The starting design is an antibody Fv directed at MLP-like protein 328 (MLP328) of Arabidopsis thaliana, and it has no well-defined position on that target. All structures and binding effects described here are computed, and none has been measured.

Target: MATSGTYVTEVPLKGSAEKHYKRWRSENHLFPDAIGHHIQGVTIHDGEWDSHGAIKIWNYTCDGKPEVFKERREIDDENMAVTFRGLEGHVMEQLKVYDVIFQFIQKSPDDIICKITMIWEKQNDDMPEPSNYMKFVKSLAADMDDHVLKA

Starting design: VH: EVQLVQSGAEVKKPGSSVKVSCKASGGTFSSYTIGWVRQAPGQGLEWMGGIIPILGTADYAQKFQGRVTITADESTTTAYMELSGLTSDDTAVYYCARHEYDYRGAFDIWGQGTTVTVSS VL: EIVLTQSPDFQSVTPKEKVTITCRASQSIGSYLHWYQQKPDQPPKLLIKYASQSFSGVPSRFSGSGSGTDFTLTINGLEAEDAGTYYCHQYSSLPWTFGPGTKVDIK

Here is the predicted structure of the unmutated complex.
């Protein structure tokens, strides 16, 4: 039982890595309409929708439970990656470190992968590993796929 | 059904403080924004600040920064707004309001209001 | 900070007539604008959310439209019970701000 770790997974997606990256990098205001059963709201707390270092608050449902997450994002346009660094929220009661990296990689003209890296550390030894949150973010990437393709 | 019930009317002297409570019932408390909105006699609505109880920190309108403290107690499902350094300009009805969780920020549930009168 | 303005400040309207209230934002807020009704001596009540979605239980005579910076609340066939003050409210970015209000009286 690890008290800290890194999960890595890959989600196969279709279309353009650039379009998927733009959605996650700059267009979080579209998430409630696209995947509203997962994400009910995203609010700018500081900065702009597309700003490196912006702070946003997410309202979401994970395992049937309404939760709130406050993050500061880091943008890496060279690698088409965005990092959500956990600041506050329900997840931060379980974890004292929670950073999620979404990287979009073009494999062929119509095939991409979203590489999801989750860096975590438990608040204490009694807390569960965040496998449910990894499952959740995988589902966000997968379910967003159709909506990005249609845009 | 979700309800917000506020503490009763108060009469205060200039320079003092007031703390208004907002008791929530009938729903999930920790994840929903509780906002504070005041209305001076004959005036419009003015957002003072708000808190998402699980986050524990509040956001404030610039005008009230330094004078207002907004807190939440999850064990009693109660939010509080404390305004210090009262002047006659702070005479108003103070509302708490909750916004919809799964929607983008509409305040769908309002408390009944608390009248605060500041007079010498 | 996003500033909202409303027009007109005040209307006195004969029953059954149409009321039009506009709200303008100082910068784009997409559709993150809500409308509230406040009757005399009552707390505000939500009417329209996200510029155009009627809240549960709101009479069909109320409708909203617009996006970006320009928004309209319409009461198509004013009833006596609609007297009060109408506020727009943005929730696009902090701090949350309200418009100054439009008072509607029955003539």
């Amino acid at each position: 039982m690890a008290t800290s770790g890194t999960y890595v997974t890959e989600v196969p997606l279709k279309g353009s890595a650039e379009k998927h990256y733009k959605r996650w990098r700059s267009e979080n205001h579209l998430f409630p309409d696209a995947i509203g059963h997962h994400i009910q709201g995203v609010t700018i707390h500081d900065g702009e929708w597309d700003s490196h270092g912006a702070i946003k608050i997410w309202n979401y449902t994970c395992d049937g439970k309404p939760e709130v997450f406050k993050e500061r994002r880091e943008i890496d346009d060279e690698n088409m990656a965005v990092t959500f660094r956990g600041l506050e929220g329900h997840v931060m009661e379980q974890l004292k470190v929670y950073d999620v990296i979404f990287q979009f990689i073009q494999k062929s003209p119509d095939d991409i992968i979203c590489k999801i890296t989750m860096i975590w550390e438990k608040q204490n030894d009694d807390m569960p590993e965040p496998s449910n949150y990894m499952k959740f973010v995988k589902s966000l990437a997968a379910d967003m796929d159709d909506h990005v393709l249609k845009a | 059904e979700v309800q917000l019930v506020q503490s009763g009317a108060e009469v205060k002297k200039p320079g003092s403080s007031v703390k208004v409570s907002c008791k929530a019932s009938g729903g999930t408390f920790s994840s929903y924004t509780i906002g504070w909105v005041r209305q001076a006699p004959g005036q419009g609505l003015e957002w003072m600040g708000g808190i998402i109880p699980i986050l524990g920190t509040a956001d404030y309108a610039q005008k009230f920064q330094g004078r207002v403290t907004i807190t939440a107690d999850e064990s009693t499902t109660t939010a509080y707004m404390e305004l210090s350094g009262l002047t006659s300009d702070d005479t108003a009805v103070y509302y708490c309001a909750r916004h919809e969780y799964d929607y983008r920020g509409a305040f769908d549930i309002w408390g009944q209001g608390t009248t605060v009168t500041v007079s010498s | 900070e996003i500033v909202l303005t409303q027009s007109p400040d005040f209307q006195s309207v004969t029953p059954k007539e149409k009321v039009t209230i506009t709200c303008r934002a100082s910068q784009s807020i997409g559709s993150y604008l809500h409308w509230y009704q406040q009757k005399p001596d009552q707390p505000p009540k939500l009417l329209i959310k996200y510029a155009s979605q009627s809240f549960s239980g709101v009479p069909s005579r109320f409708s909203g439209s617009g996006s970006g910076t320009d928004f309209t609340l319409t009461i198509n066939g004013l009833e006596a019970e609609d007297a009060g003050t109408y506020y727009c409210h943005q929730y696009s970015s902090l701090p949350w701000t309200f418009g100054p209000g439009t008072k509607v009286d029955i003539k």

Residues are numbered sequentially along each chain, not by an antibody scheme. Binder residues are marked VH or VL, and unmarked residues belong to the target. Each candidate is built on the best design so far, called the parent.

## Candidate 1: VH Y101W + G105Y

Two CDR-H3 residues, neither with an assignable target partner, give way to larger aromatics. The pair is predicted to be neutral and is not kept. The added ring surface leaves the Fv's placement as uncertain as before.

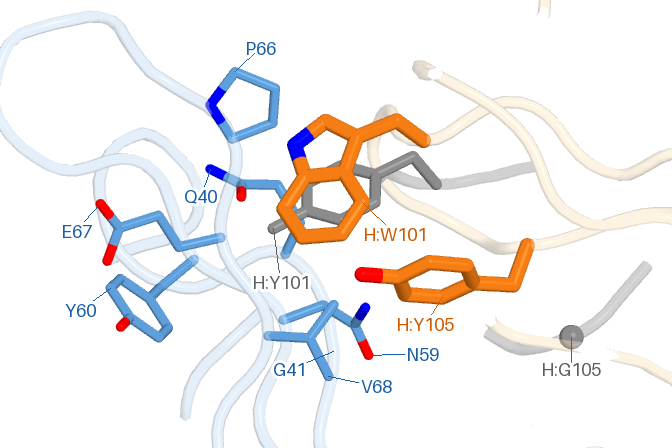
VH Y101W + G105Y near target Q40, N59 and P66, with old side chains gray, new ones orange and target residues blue. Dashes in these pictures mark polar contacts in a single prediction; the discussion ignores those that don't recur across predictions.

## Candidate 2: VH S31Y + I54Y + D59T

Tyrosines enter CDR-H1 and CDR-H2, and threonine removes a negative charge from CDR-H2. Predicted binding remains as poor as the parent's, so the changes are dropped. Neither design sits definitely enough for its contacts to be read.

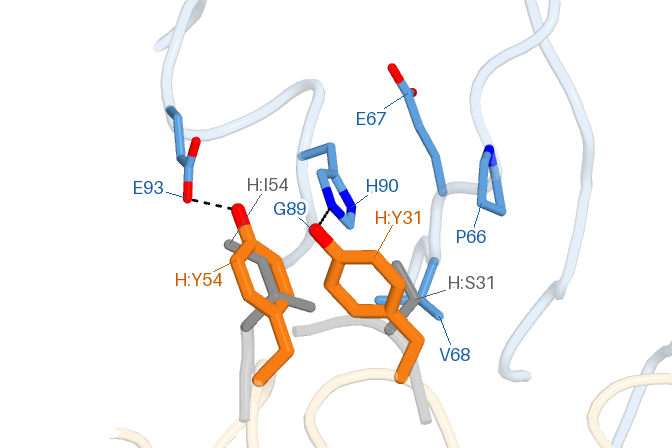
VH I54Y + S31Y beside target P66, V68, H90 and E93.

## Candidate 3: VH D102G + I109V

CDR-H3 trades an aspartate for flexible glycine and an isoleucine for the smaller valine. The calculation is indifferent to this trimming. No reliable binding mode emerges, and the starting design stays the parent.

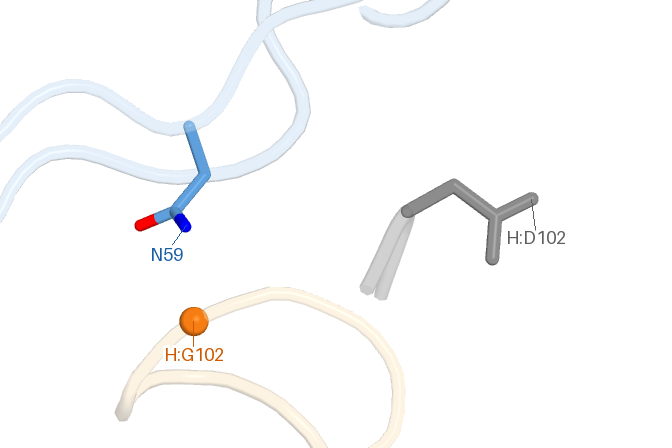
VH D102G near target N59, with the parent superimposed on the candidate's pose.

## Candidate 4: VH L55F

A CDR-H2 leucine becomes phenylalanine, which is also hydrophobic but offers a flat ring. The change is predicted to be neutral and is set aside, with the orientation of the Fv still unresolved.

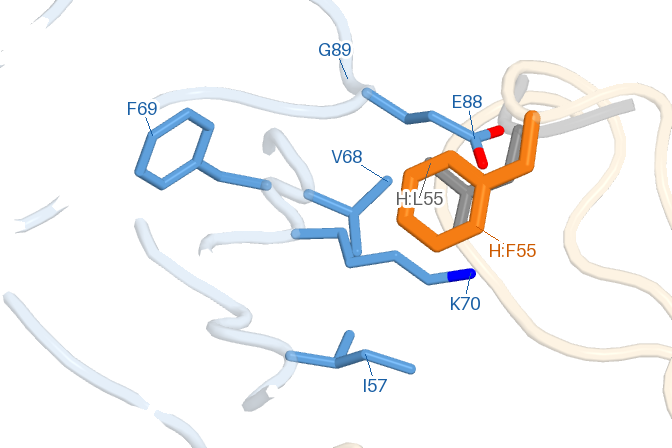
VH L55F among target I57, V68, F69, K70, E88 and G89.

## Candidate 5: VH R104T

Short, uncharged threonine replaces a long, positively charged arginine in CDR-H3. Predicted binding is neither stronger nor weaker, and the parent stands. Removing this charge does not by itself settle the Fv on the target.

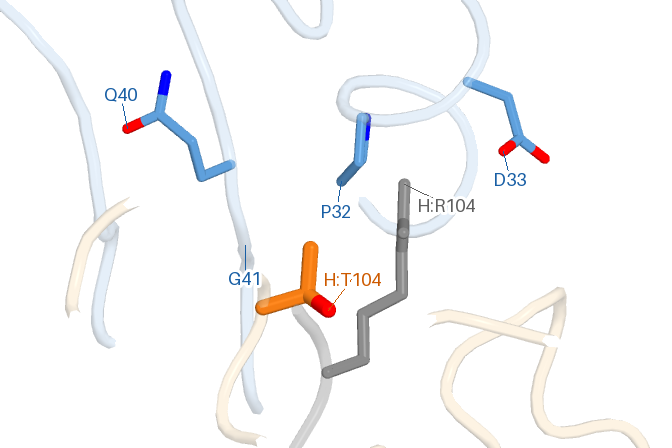
VH R104T near target P32, D33, Q40 and G41.

## Candidate 6: VH L55F + Y103W

The CDR-H2 phenylalanine returns, now with tryptophan in place of a CDR-H3 tyrosine. Together they are predicted to be beneficial, and both are carried forward. Since VH L55F alone is neutral, the gain probably comes from the tryptophan or from the combination. The placement remains too uncertain for contacts to explain it.

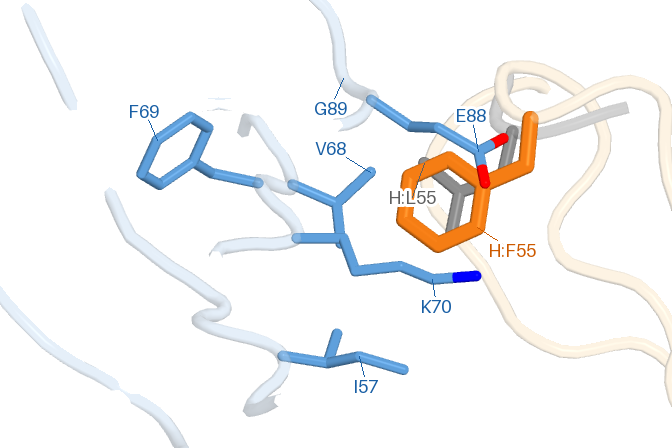
VH L55F with target I57, V68, F69 and E88 nearby.

## Candidate 7: VL S93Y

Tyrosine replaces a small CDR-L3 serine whose partners cannot be assigned. The calculation favors the change, and this candidate becomes the parent.

The Fv now adopts a defined pose, in which VL Y93 lies against I44 and E48 and hydrogen-bonds to E48. Tyrosine plausibly suits this mixed patch because its ring can cover nonpolar atoms while its hydroxyl reaches the carboxylate. Serine is likely too short to do both.

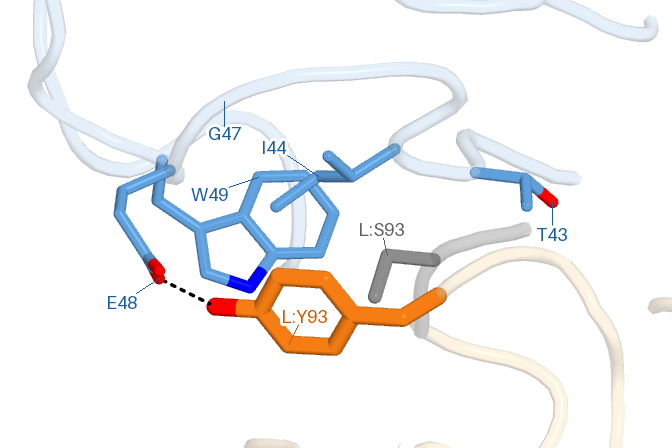
VL S93Y beside target T43, I44, G47, E48 and W49.

## Candidate 8: VH D102G + I109V

These CDR-H3 changes recur in the new parent, where neither original residue has a lasting contact with the target. The result is predicted to be roughly neutral, and the pair is not kept.

VH G102 only grazes Q40, and VH V109 finds no partner. Elsewhere, CDR-H1 loses contact with P66 and E67, VH R104 loses its hydrogen bond to the P32 backbone, and VH E74 approaches the like-charged E93. These shifts look unfavorable but apparently cost little.

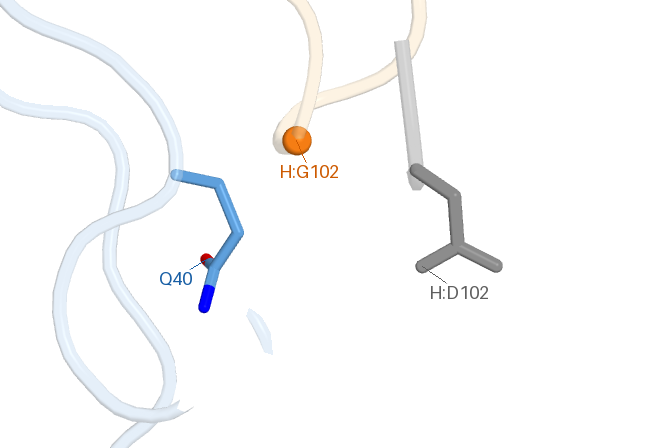
VH D102G near target Q40, with the parent overlaid on the candidate's pose.

## Candidate 9: VH G50W + R104S

In the parent, VH G50 of CDR-H2 does not engage the target, while VH R104 of CDR-H3 rests on P32 and hydrogen-bonds to its backbone. With both replaced, predicted binding is about the same, and the parent is retained.

VH W50 meets I57, and VH S104 hydrogen-bonds to the Q40 backbone. Other VH residues gain bonds to N59 and E88, but CDR-H1 gives up contacts with P66, E67 and H90. The gains and losses may simply cancel.

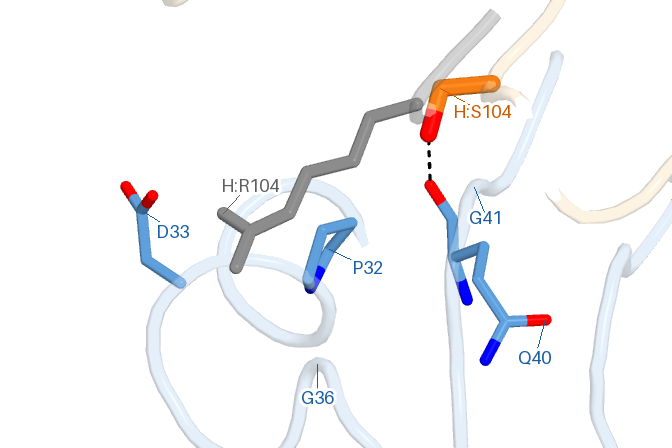
VH R104S near target P32, D33, G36 and Q40.

## Candidate 10: VH Y101W + D102Y + G105Y + VL Y93S

Large aromatics enter three CDR-H3 positions, of which only VH Y101 brushes the target, at Q40. VL Y93, the partner of I44 and E48, reverts to serine. The set is predicted to destabilize the complex and is discarded.

The defined pose disappears. Candidate 7 makes the reversion a likely cause, although crowding in CDR-H3 could contribute.

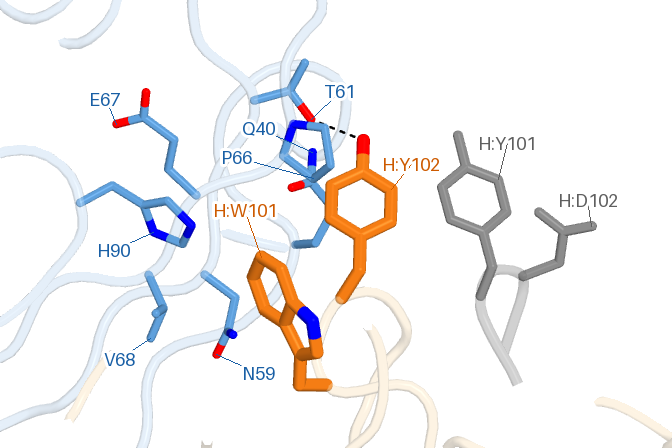
VH Y101W + D102Y near target Q40, N59 and P66, with the parent superimposed on the candidate's pose.

## Candidate 11: VH S30R + H99Y + D102G + VL S31R + W96Y

VH S30 in CDR-H1 hydrogen-bonds to H90, and VL W96 in CDR-L3 leans on T43. The other replaced residues, in CDR-H3 and CDR-L1, have no consistent partners. The calculation strongly disfavors this combination, and none of it is kept.

The Fv can no longer be placed reliably. Disturbing the H90 or T43 contact could be responsible, but the five changes cannot be separated.

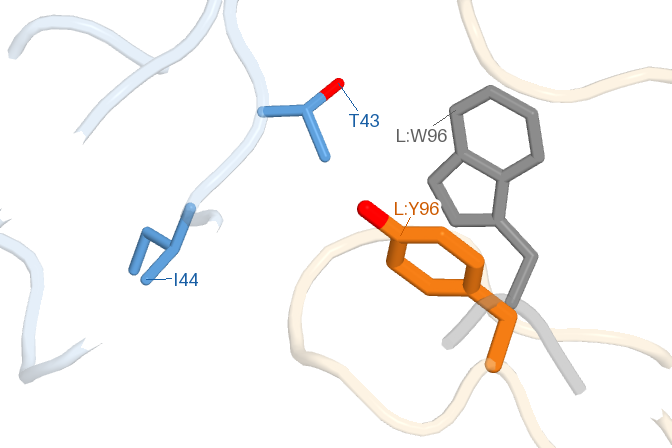
VL W96Y beside target T43 and I44.

## Candidate 12: VH E100S + G105Y + A106G + VL Y93R

Three CDR-H3 residues without persistent target contacts change, along with the CDR-L3 tyrosine that meets I44 and E48. Predicted binding is much stronger, and all four changes pass into the new parent.

VL R93 preserves the packing against I44, forms a salt bridge with E48 and hydrogen-bonds to the G47 backbone, while its own backbone bonds to T43. Arginine fits this acidic loop chemically, with a long aliphatic stem and a positive tip that donates hydrogen bonds.

The new VH residues still do not engage the target, but their neighbors gain contacts: the VH Y101 backbone with N59, VH D102 with Q40, and VH W103 with G41. Meanwhile, CDR-H1 loses contacts with P66, E67 and H90. The improvement may reflect both the salt bridge and a reshaped CDR-H3, and no single change can be credited.

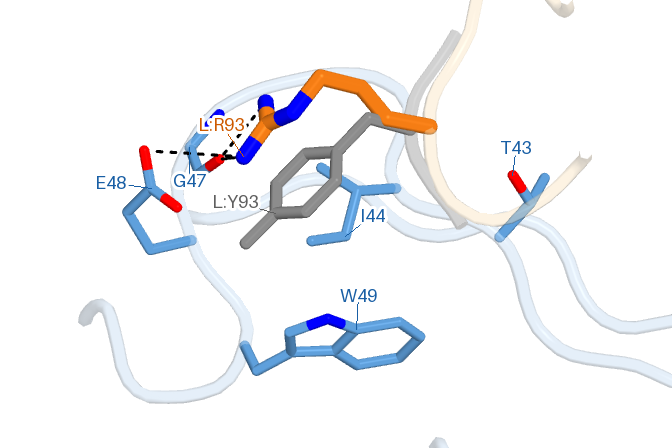
VL Y93R beside target T43, I44, G47 and E48.

## Candidate 13: VH D102G + R104S + VL W96Y

In CDR-H3, VH D102 touches Q40, and VH R104 lies across G36 and Q40. In CDR-L3, VL W96 both covers T43 and hydrogen-bonds to it. Replacing the three is predicted to be highly deleterious, so the parent stays.

VH G102 makes a backbone-to-backbone hydrogen bond with Q40, but VH S104 has no regular partner, and VL Y96 keeps only the packing against T43. VH Y101 and VH W103 also lose contacts. New interactions with G41, I57 and H90 apparently fail to make up for the smaller side chains.

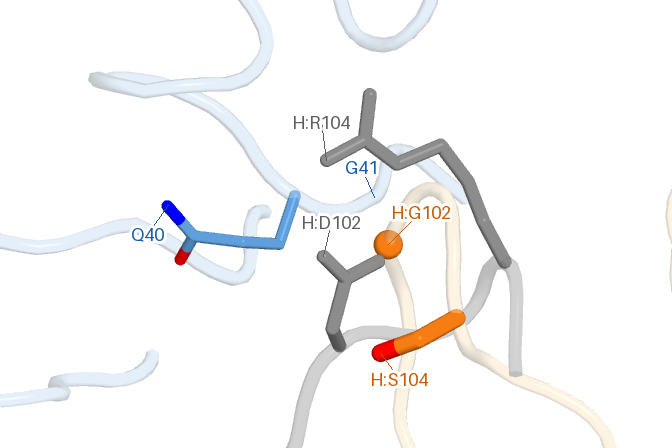
VH D102G + R104S near target Q40 and G41, with the parent overlaid on the candidate's pose.

## Candidate 14: VH F55K + W103Y

VH F55 of CDR-H2 nestles among I57, V68, F69, K70, E88 and G89. VH W103 of CDR-H3 spans G41, V42, T43, I57 and N59, with a hydrogen bond from its backbone to N59. The changes are predicted to destabilize the complex greatly and are not adopted.

VH K55 merely skims E88 and E93, and VH Y103 packs only against N59. CDR-L3 also loses backbone hydrogen bonds to T43. Broad nonpolar coverage of these strands seems to matter more than a positive charge near the glutamates, though the cost of each change is unknown.

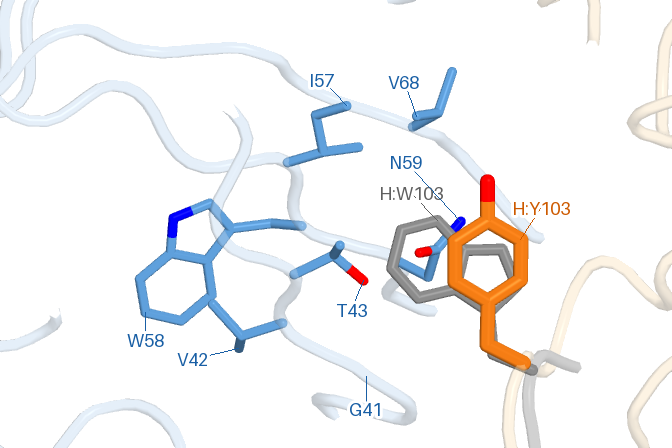
VH W103Y among target G41, V42, T43, I57 and N59.

## Candidate 15: VH R104S + VL S31R + W96Y

In the parent, VH R104 contacts G36 and Q40, VL W96 holds T43, and VL S31 of CDR-L1 is unengaged. With all three changed, predicted binding is far weaker, and the parent is kept.

VL R31 gains a salt bridge with D33, but VH S104 scarcely reaches Q40, and VL Y96 hydrogen-bonds to T43 without packing against it. VH D102 also leaves Q40. Lost packing probably outweighs the new charge pair. Every candidate containing VL W96Y is strongly disfavored, which casts suspicion on that change, although it is never tested alone.

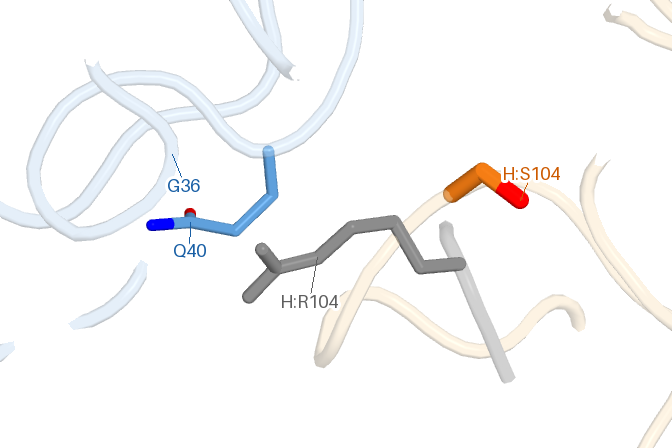
VH R104S near target G36 and Q40.

## The resulting design

Candidate 12 is the best design overall, with a well-defined modelled interface and far stronger predicted binding than the starting design. It carries VH L55F + E100S + Y103W + G105Y + A106G and VL S93R.

Final sequence: VH: EVQLVQSGAEVKKPGSSVKVSCKASGGTFSSYTIGWVRQAPGQGLEWMGGIIPIFGTADYAQKFQGRVTITADESTTTAYMELSGLTSDDTAVYYCARHSYDWRYGFDIWGQGTTVTVSS VL: EIVLTQSPDFQSVTPKEKVTITCRASQSIGSYLHWYQQKPDQPPKLLIKYASQSFSGVPSRFSGSGSGTDFTLTINGLEAEDAGTYYCHQYSRLPWTFGPGTKVDIK

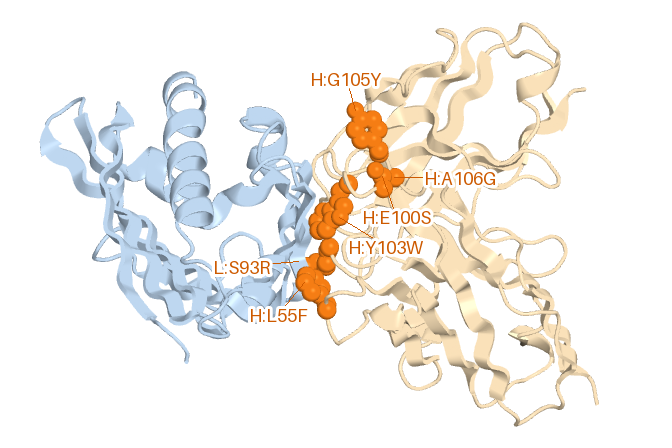
The final complex, with the target pale blue, the binder pale orange and side chains that differ from the start as orange spheres.

## What the predictions favor on MLP328

The predictions favor large aromatics against the target's strands: phenylalanine at VH 55 on the patch around I57 and V68, and tryptophan at VH 103 across G41 to T43, I57 and N59. At VL 93 they favor a long side chain that covers I44 and bonds to E48. Tyrosine improves on serine there, and arginine appears in the best design.

Unchanged residues complete the modelled interface. The backbone of VL 91 to 94 hydrogen-bonds to T43 and I44, and tryptophan at VL 96 gives T43 both packing and a hydrogen bond, where tyrosine supplies at most one or the other. VL Y32 and VL Y50 engage H29 and D33, VH I54 lies against H90 and E93, VH D59 bonds to H45, and VH D102 and VH R104 meet Q40.

The calculation disfavors combinations that return VL 93 to serine, exchange VH F55 and VH W103 for lysine and tyrosine, or put tyrosine at VL 96. Shortening VH 102 or VH 104 is tolerated in earlier parents but belongs to strongly disfavored sets once those residues pack against Q40. Across these candidates, an added salt bridge or hydrogen bond is not predicted to make up for lost packing at the center of the interface.